Student: The target is the FAD assembly factor SdhE from Oceanospirillales.

Target sequence: MLELDVILIPFVEQAFDALSEDDKQRYEDLLAQEDTELFVWFMDRQIPEDADLARIVSMVLEHARTRKL

Starting nanobody, numbered sequentially: QVQLQESGGGLVQAGGSLRLSCAASGRAFLLQSMGWFRQAPGKEREFVAAVRLSDGSTYYADSVKGRFTISRDNAKNTVFLQMNSLKPEDTAVYYCAGSLLASSNADNFESAYWGKGTQVTVSS

The predicted pose of the binder on its target:
């Protein structure tokens, strides 16, 4: 989905290397989720039930918000 | 960075075979799917084949089913496209694509990363 790529790609290129090892694993686990769940979390702003997914989704959304200025 | 590099293109007679390779490097471990697209002169880029990297599921455009096979070597982050029974209408630039999304819809594969492409020319 193009809308998800606009959020996910900049995070990988700009933020991923600075993550803790645990947060890198959370991001990898996030990418393994179904696209429909990713869409709900990022576009409809619903919070994942899994605390680890909720943490990394919050971090990715904050990055997307601040990188646009 | 994720980098994709295609190889294996060339000129082949109709009815012949070619095998394309695409090597992914850099942060390739983040890719959830990989696939192939092609673009003939004067036409839109079209989906050819994809593989979901988590479970190996494969998807093909109807125009290539039974003739093309996508496969992977997970140890090398490489995907292959075996093209058999080639026709002149298969002539195109073939692009490797990689996605951060597990969505491997045969018709709607969206890619975050693209290779530079490799030319395949099928002469009659």
């Amino acid at each position: 989905m193009l809308e998800l790529d606009v959020i996910l790609i900049p995070f990988v290129e700009q933020a991923f290397d600075a993550l803790s090892e645990d947060d890198k694993q959370r991001y990898e686990d996030l990418l393994a989720q179904e696209d429909t769940e990713l869409f709900v979390w990022f576009m409809d702003r619903q919070i994942p039930e899994d605390a680890d997914l909720a943490r990394i989704v919050s971090m990715v959304l904050e990055h997307a918000r601040t990188r646009k200025l | 960075q994720v980098q994709l590099q295609e190889s294996g293109g060339g000129l082949v007679q109709a009815g012949g075979s070619l095998r394309l390779s695409c090597a992914a490097s850099g942060r390739a471990f983040l890719l959830q799917s990989m696939g192939w697209f092609r673009q003939a002169p004067g036409k839109e880029r079209e989906f050819v084949a994809a593989v979901r990297l988590s479970d190996g599921s494969t998807y093909y455009a109807d125009s290539v089913k039974g003739r093309f096979t996508i496969s992977r070597d997970n140890a090398k982050n490489t995907v292959f496209l075996q093209m058999n029974s080639l026709k002149p209408e298969d002539t195109a630039v073939y692009y490797c694509a990689g996605s951060l999304l597990a969505s491997s819809n045969a018709d709607n594969f969206e890619s975050a990363y693209w290779g530079k492409g490799t030319q395949v020319t099928v002469s009659s």

Tutor: Every structure and outcome here is a computed view of the interface, not a laboratory measurement.

Student: Say the first trial puts S103A into the binder's CDR3. Gain, loss, or no real change in predicted binding?

Tutor: A predicted loss, so the start remains the running best. The change removes a hydroxyl, but neither design has a reliable placement on the target, so contacts cannot explain it.

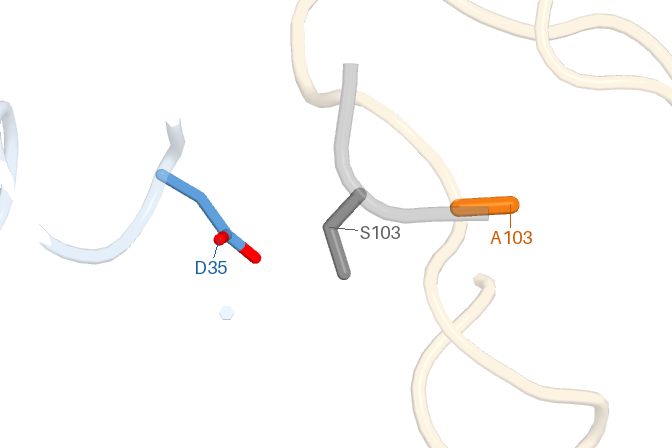
S103A near target Asp35, with the old side chain gray, the new one orange and target residues blue. Each close-up shows one of several predicted models, with close polar atoms joined by dashes; the discussion ignores those that don't recur across predictions.

Student: After R27N in CDR1 and A102Q in CDR3, is the binder expected to bind more or less avidly?

Tutor: Less avidly, the prediction suggests, and neither change is kept. A positive charge goes and a small side chain grows, but the binding geometry remains too uncertain to blame either.

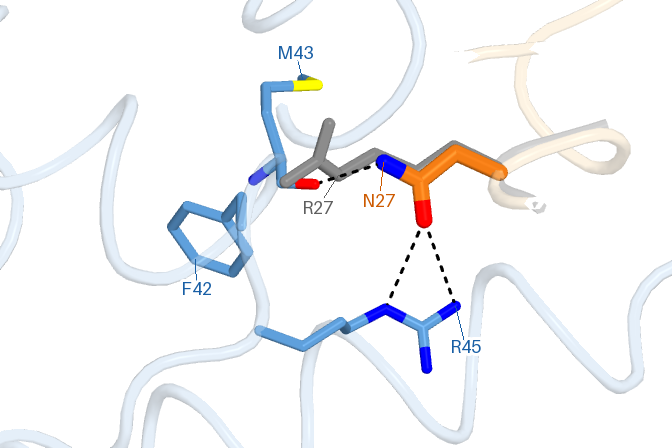
R27N near target Phe42, Met43 and Arg45, with the old binder laid onto the new pose.

Student: Do L30I in CDR1 and L100I in CDR3 raise predicted affinity?

Tutor: No, predicted affinity is about the same, and both leucines stay. This variant does settle into a definite pose, with binder Ile30 against target Val12 and Leu31, and binder Ile100 against target Leu8, Ile9 and Leu31. That reveals a hydrophobic patch both loops can reach.

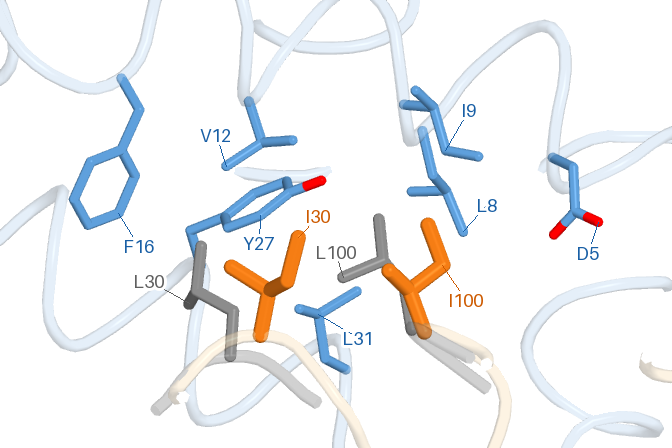
L100I and L30I with target Leu8, Ile9, Val12, Phe16 and Leu31.

Student: Suppose we introduce L100M and S103Y. Gain, loss, or no real change?

Tutor: A computed loss, leaving the start as the running best. Methionine is more flexible than leucine and tyrosine much bulkier than serine, but without a trustworthy pose the cause is unclear.

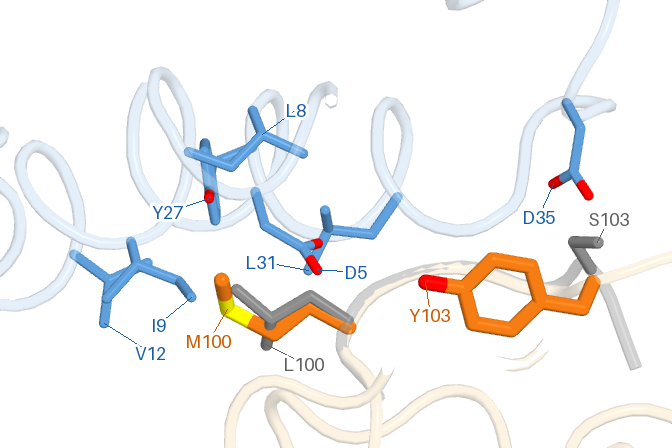
L100M and S103Y with target Leu8, Ile9, Leu31 and Asp35.

Student: With A102N and D107Y, both in CDR3, is binding tighter or weaker?

Tutor: Tighter, as modelled, and both enter the running best. The binder now has a defined pose, where its Asn102 hydrogen-bonds to the backbone of target Ala32 and makes a backbone-to-backbone bond with target Asp35. A short amide suits such exposed backbone groups. Binder Tyr107 has no lasting target contact, though losing an aspartate might help against an acidic target. Either change could be responsible.

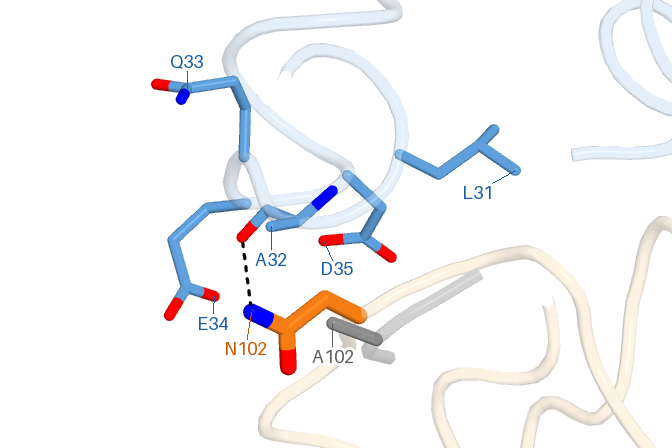
A102N beside the target stretch from Leu31 to Asp35.

Student: Is R27N on its own a gain-of-affinity change?

Tutor: No, it sharply reduces predicted affinity and is dropped. Binder Arg27 lies against target Phe16 and forms a salt bridge with Asp17. Asparagine is shorter and neutral, so it probably cannot replace either interaction, and the pose becomes uncertain.

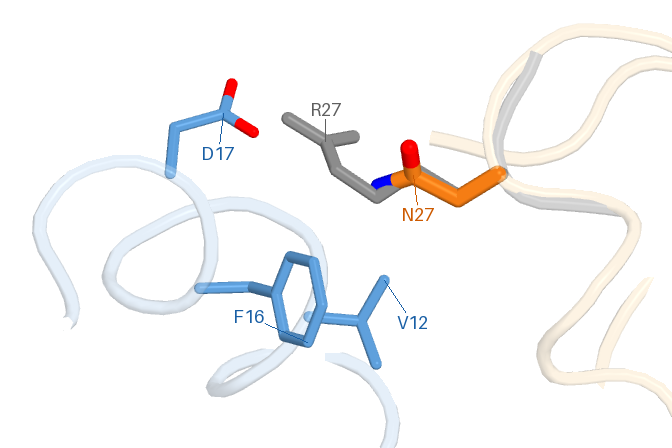
R27N near target Val12, Phe16 and Asp17, with the variant laid onto the earlier design's pose.

Student: Say we combine L100F, N102I and E110L in CDR3. Gain, loss, or neither?

Tutor: A large predicted loss, and none is kept. In the running best, binder Leu100 rests on target Leu8, Ile9 and Leu31, while binder Glu110 touches target Met1 and sits near the like-charged Asp5. Relieving that repulsion sounds useful, but phenylalanine may crowd the patch, and isoleucine lacks the amide of binder Asn102. No dependable pose remains to separate these effects.

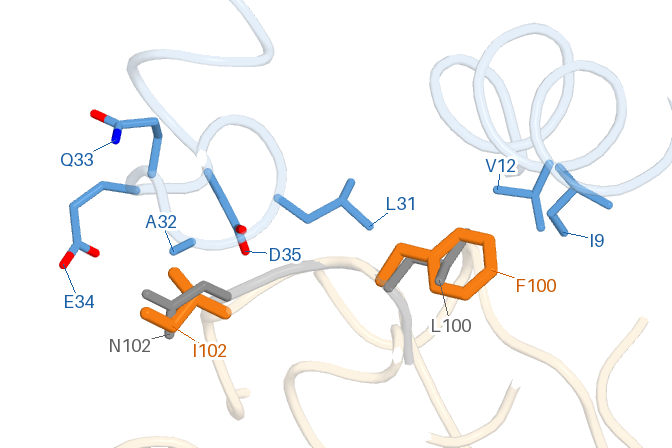
N102I and L100F with target Ile9, Val12, Leu31, Ala32 and Asp35.

Student: After L100F with Y113F, does it bind more or less avidly?

Tutor: Less avidly, by prediction, so the running best stands. Binder Tyr113, in CDR3, contacts target Ile9 and hydrogen-bonds to Glu13. Phenylalanine lacks the hydroxyl for that bond, and a ring at binder position 100 may fit poorly. Both are inferences, since the variant has no clear placement.

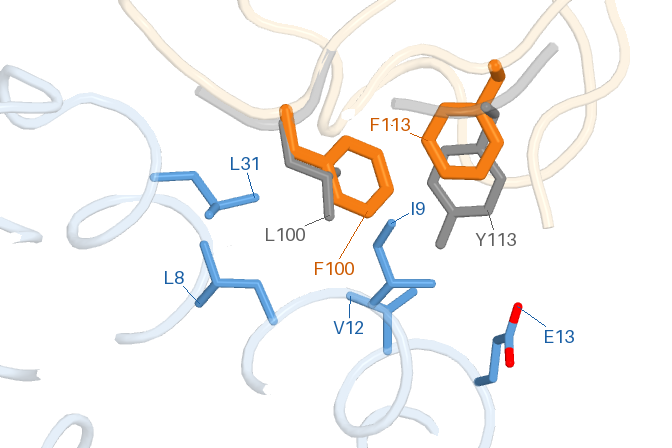
L100F and Y113F with target Leu8, Ile9, Val12, Glu13 and Leu31.

Student: Does R27K increase affinity?

Tutor: Yes, predicted affinity improves, and Lys27 joins the running best. It keeps the salt bridge to target Asp17 and the contact with Phe16, and also reaches Val12. Elsewhere, binder Ser111 in CDR3 gains hydrogen bonds to target Asp5. Lysine preserves the charge and long stem that asparagine lacks, and its smaller tip may let the binder seat better.

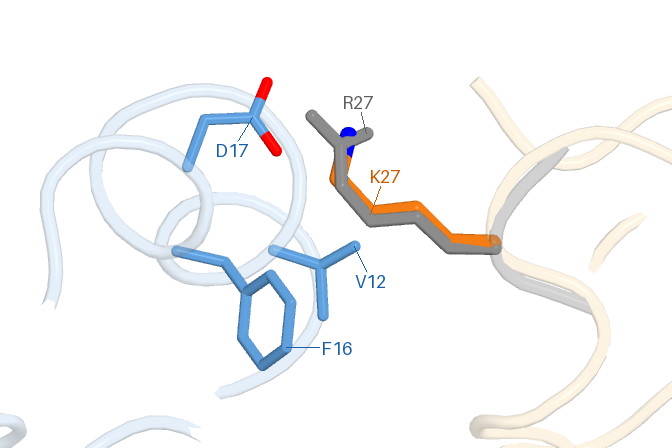
R27K with target Val12, Phe16 and Asp17.

Student: Suppose we make K27R and Q32R in CDR1. Gain, loss, or no real change?

Tutor: A large computed loss, so neither stays. Binder Gln32 lies against target Leu31 in the running best, whereas the variant has no settled pose. Restoring Arg27 only recreates the previous running best, which does have one, so Q32R accounts for that difference. A long, charged side chain probably sits badly beside this hydrophobic spot.

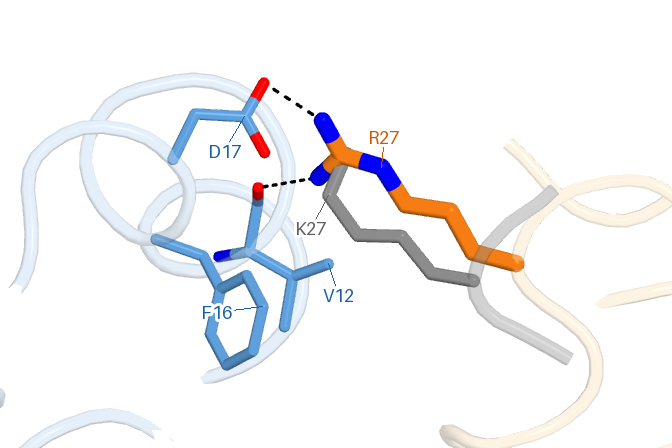
K27R with target Val12, Phe16 and Asp17.

Student: With S33T in CDR1 and N105T and A106P in CDR3, is binding stronger or weaker?

Tutor: Stronger, as predicted, and all three are carried forward. None of these positions touches the target steadily, before or after, yet binder Arg52 in CDR2 gains a salt bridge to target Glu34. Proline and the branched threonines may restrict the loops to a favorable shape, though their individual shares are unknown.

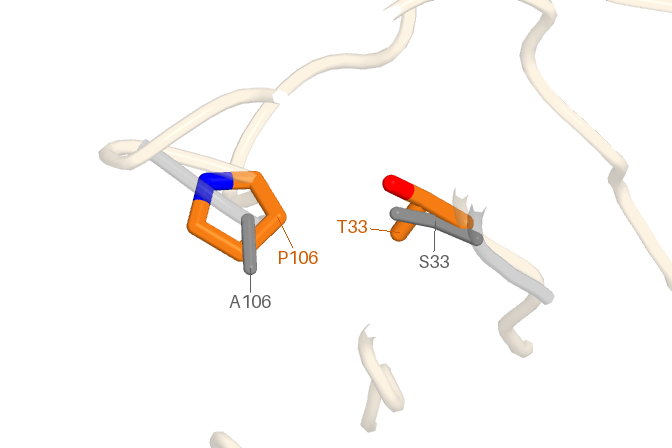
S33T and A106P, with no target residue close enough to be drawn.

Student: Do F29P and L30H in CDR1, together with S111R, improve affinity?

Tutor: No, modelled affinity falls steeply, and the running best stands. Binder Phe29 contacts target Phe16 and Glu28, and binder Leu30 nestles among target Val12, Phe16, Tyr27, Glu28 and Leu31. Proline removes an aromatic ring, histidine brings polarity into a largely greasy site, and arginine replaces the serine bonded to target Asp5. Any of these could explain why the pose becomes unreliable.

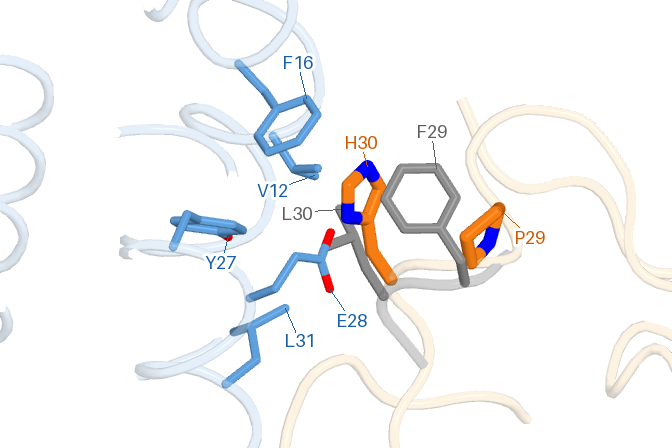
L30H and F29P with target Val12, Phe16, Tyr27, Glu28 and Leu31.

Student: Say we engineer in Q32S, L100T and N102L. Gain, loss, or neither?

Tutor: A large predicted loss, and all are discarded. Binder Gln32 and Leu100 both touch target Leu31, with Leu100 also covering target Leu8, Ile9 and Val12. Smaller polar replacements probably leave that patch poorly covered, while leucine cannot make the side-chain hydrogen bond of binder Asn102. The variant has no clear pose to confirm this.

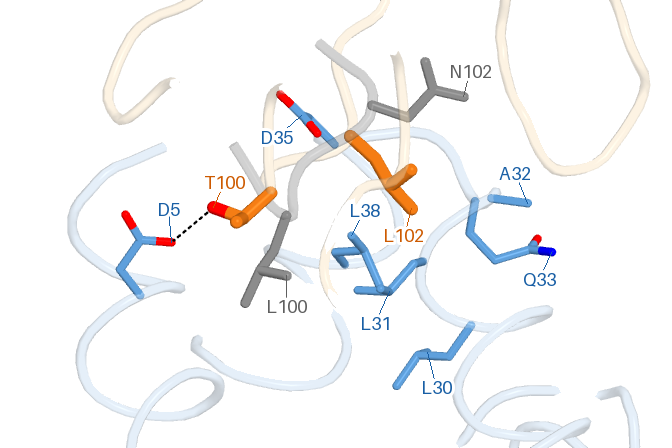
N102L and L100T with target Asp5, Leu31, Ala32, Asp35 and Leu38.

Student: After L30D and Y113I, does it bind more or less avidly?

Tutor: Far less avidly, the prediction says, so neither is kept. Aspartate would put a negative charge into the hydrophobic site of binder Leu30, close to target Glu28. Isoleucine also removes the ring resting on target Ile9. The charge is a plausible culprit, but it is not isolated and the placement is uncertain.

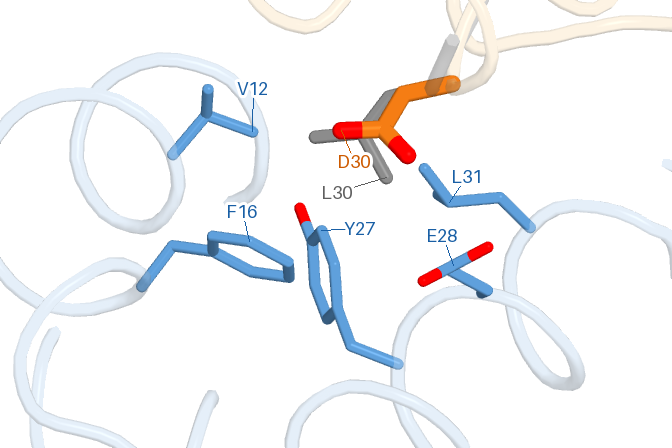
L30D near target Val12, Phe16, Tyr27, Glu28 and Leu31, with the variant laid onto the earlier design's pose.

Student: Are Q32W, L101Y and S103R a gain-of-affinity combination?

Tutor: No, computed affinity drops greatly, and the running best is unchanged. Binder Trp32 keeps target Leu31 and adds Ala32. In CDR3, Tyr101 keeps leucine's contacts with target Leu4 and Asp35 and adds Asp5, Leu8 and Leu38. Binder Arg103 trades serine's hydrogen bond to target Asp35 for a salt bridge with Asp5. Meanwhile, binder Ser104 gains bonds to target Asp35, and binder Ser111 loses one to target Asp5. These contacts don't readily explain so large a drop, and touching more of the target evidently need not mean a better fit.

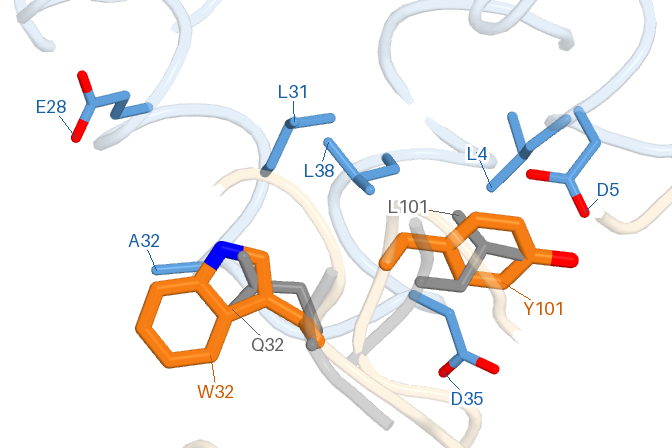
L101Y and Q32W with target Leu4, Asp5, Leu31, Ala32, Asp35 and Leu38.

Student: Suppose we introduce K27D, L30H and R52G. Gain, loss, or no real change?

Tutor: A large modelled loss, and none stays. Binder Lys27 and Arg52 pair with target Asp17 and Glu34, respectively. Aspartate reverses one charge, glycine deletes the other, and histidine makes binder position 30 more polar. All three may contribute, and no reliable pose survives.

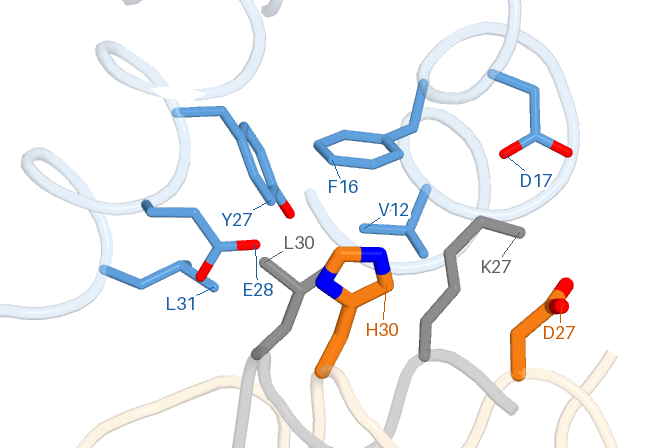
L30H and K27D with target Val12, Phe16, Asp17, Tyr27 and Leu31.

Student: With S111R alone, is binding tighter or weaker?

Tutor: Weaker, as predicted, so Ser111 stays. That serine hydrogen-bonds to both the side chain and backbone of target Asp5. Arginine instead lies against target Leu2, Asp5 and Val6 without a salt bridge, while binder Leu101 picks up target Met1. The new packing apparently cannot replace those bonds. The loss is milder than with F29P and L30H included, so that pair seems to do harm of its own.

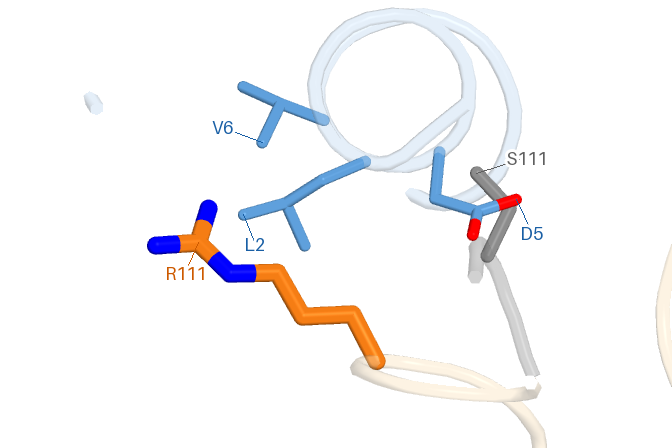
S111R near target Leu2, Asp5 and Val6, with the old binder laid onto the new pose.

Student: Do L30Y, S103N and E110Q raise affinity?

Tutor: No, predicted affinity is much lower, and all are dropped. Tyrosine may be too large for the site binder Leu30 fills, and asparagine may disturb the bond from binder Ser103 to target Asp35. Binder Glu110 only grazes target Asp5, so neutralizing it may offer little. With the pose unresolved, these remain guesses.

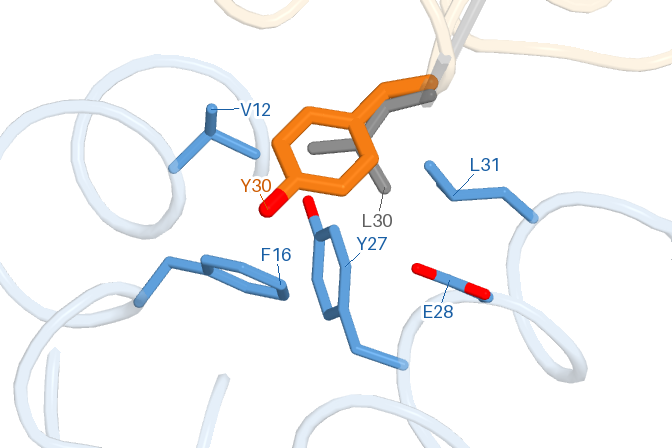
L30Y with target Val12, Phe16, Tyr27, Glu28 and Leu31.

Student: Say we make Q32L, N102L and S103N. Gain, loss, or neither?

Tutor: A large predicted loss, so the running best holds. Leucine at binder position 32 looks compatible with target Leu31, but the other changes replace Asn102 and Ser103, which hydrogen-bond to target Ala32 and Asp35. Disrupting that polar region may be why no convincing pose emerges, though no change is isolated.

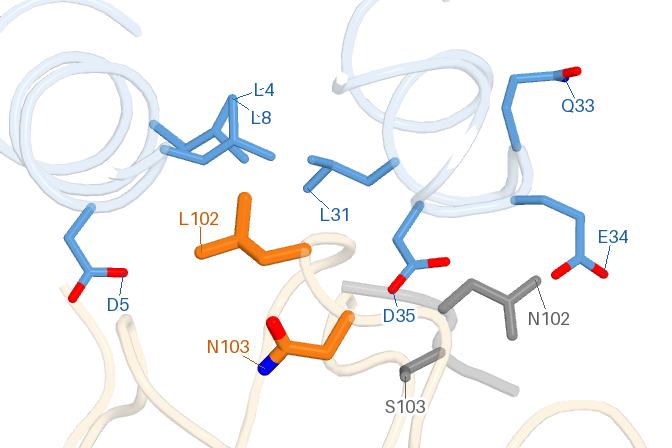
N102L and S103N near target Leu31, Gln33, Glu34 and Asp35, with the variant laid onto the earlier design's pose.

Student: Which design is best overall?

Tutor: The one carrying R27K, S33T, A102N, N105T, A106P and D107Y. It is predicted to bind far better than the start, with moderate confidence in its interface.

Final sequence: QVQLQESGGGLVQAGGSLRLSCAASGKAFLLQTMGWFRQAPGKEREFVAAVRLSDGSTYYADSVKGRFTISRDNAKNTVFLQMNSLKPEDTAVYYCAGSLLNSSTPYNFESAYWGKGTQVTVSS

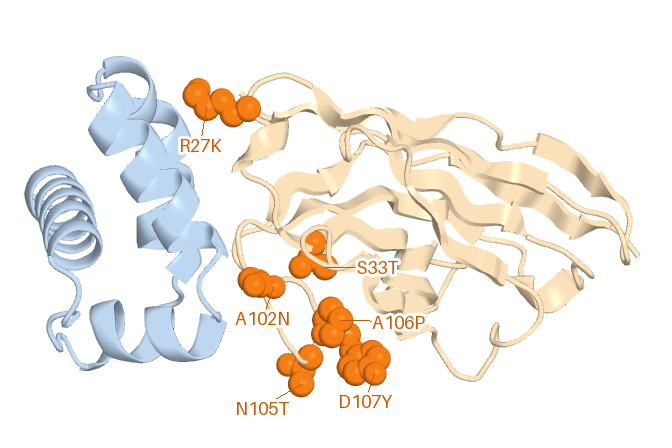
The final complex, with the target pale blue, the binder pale orange and side chains that differ from the start as orange spheres.

Student: What does this target want from a binder?

Tutor: The predictions favor a hydrophobic center ringed by polar contacts. Medium-sized aliphatic side chains at binder positions 30 and 100 cover the patch around target Ile9, Val12, Phe16 and Leu31, supported by binder Phe29, Gln32, Leu101 and Tyr113. At the edge, they favor positive charges, with binder Lys27 facing target Asp17 and binder Arg52 facing target Glu34. Compact polar residues supply hydrogen bonds: binder Asn102 to the target backbone, Ser103 to target Asp35 and Ser111 to target Asp5. Loop changes outside the contact surface can help too.

The predictions argue most directly against asparagine at binder position 27 and arginine at 32 or 111. Polar or aromatic replacements at 30 and 100, and hydrophobic ones at 102, also look worth avoiding, although that evidence comes only from combined changes.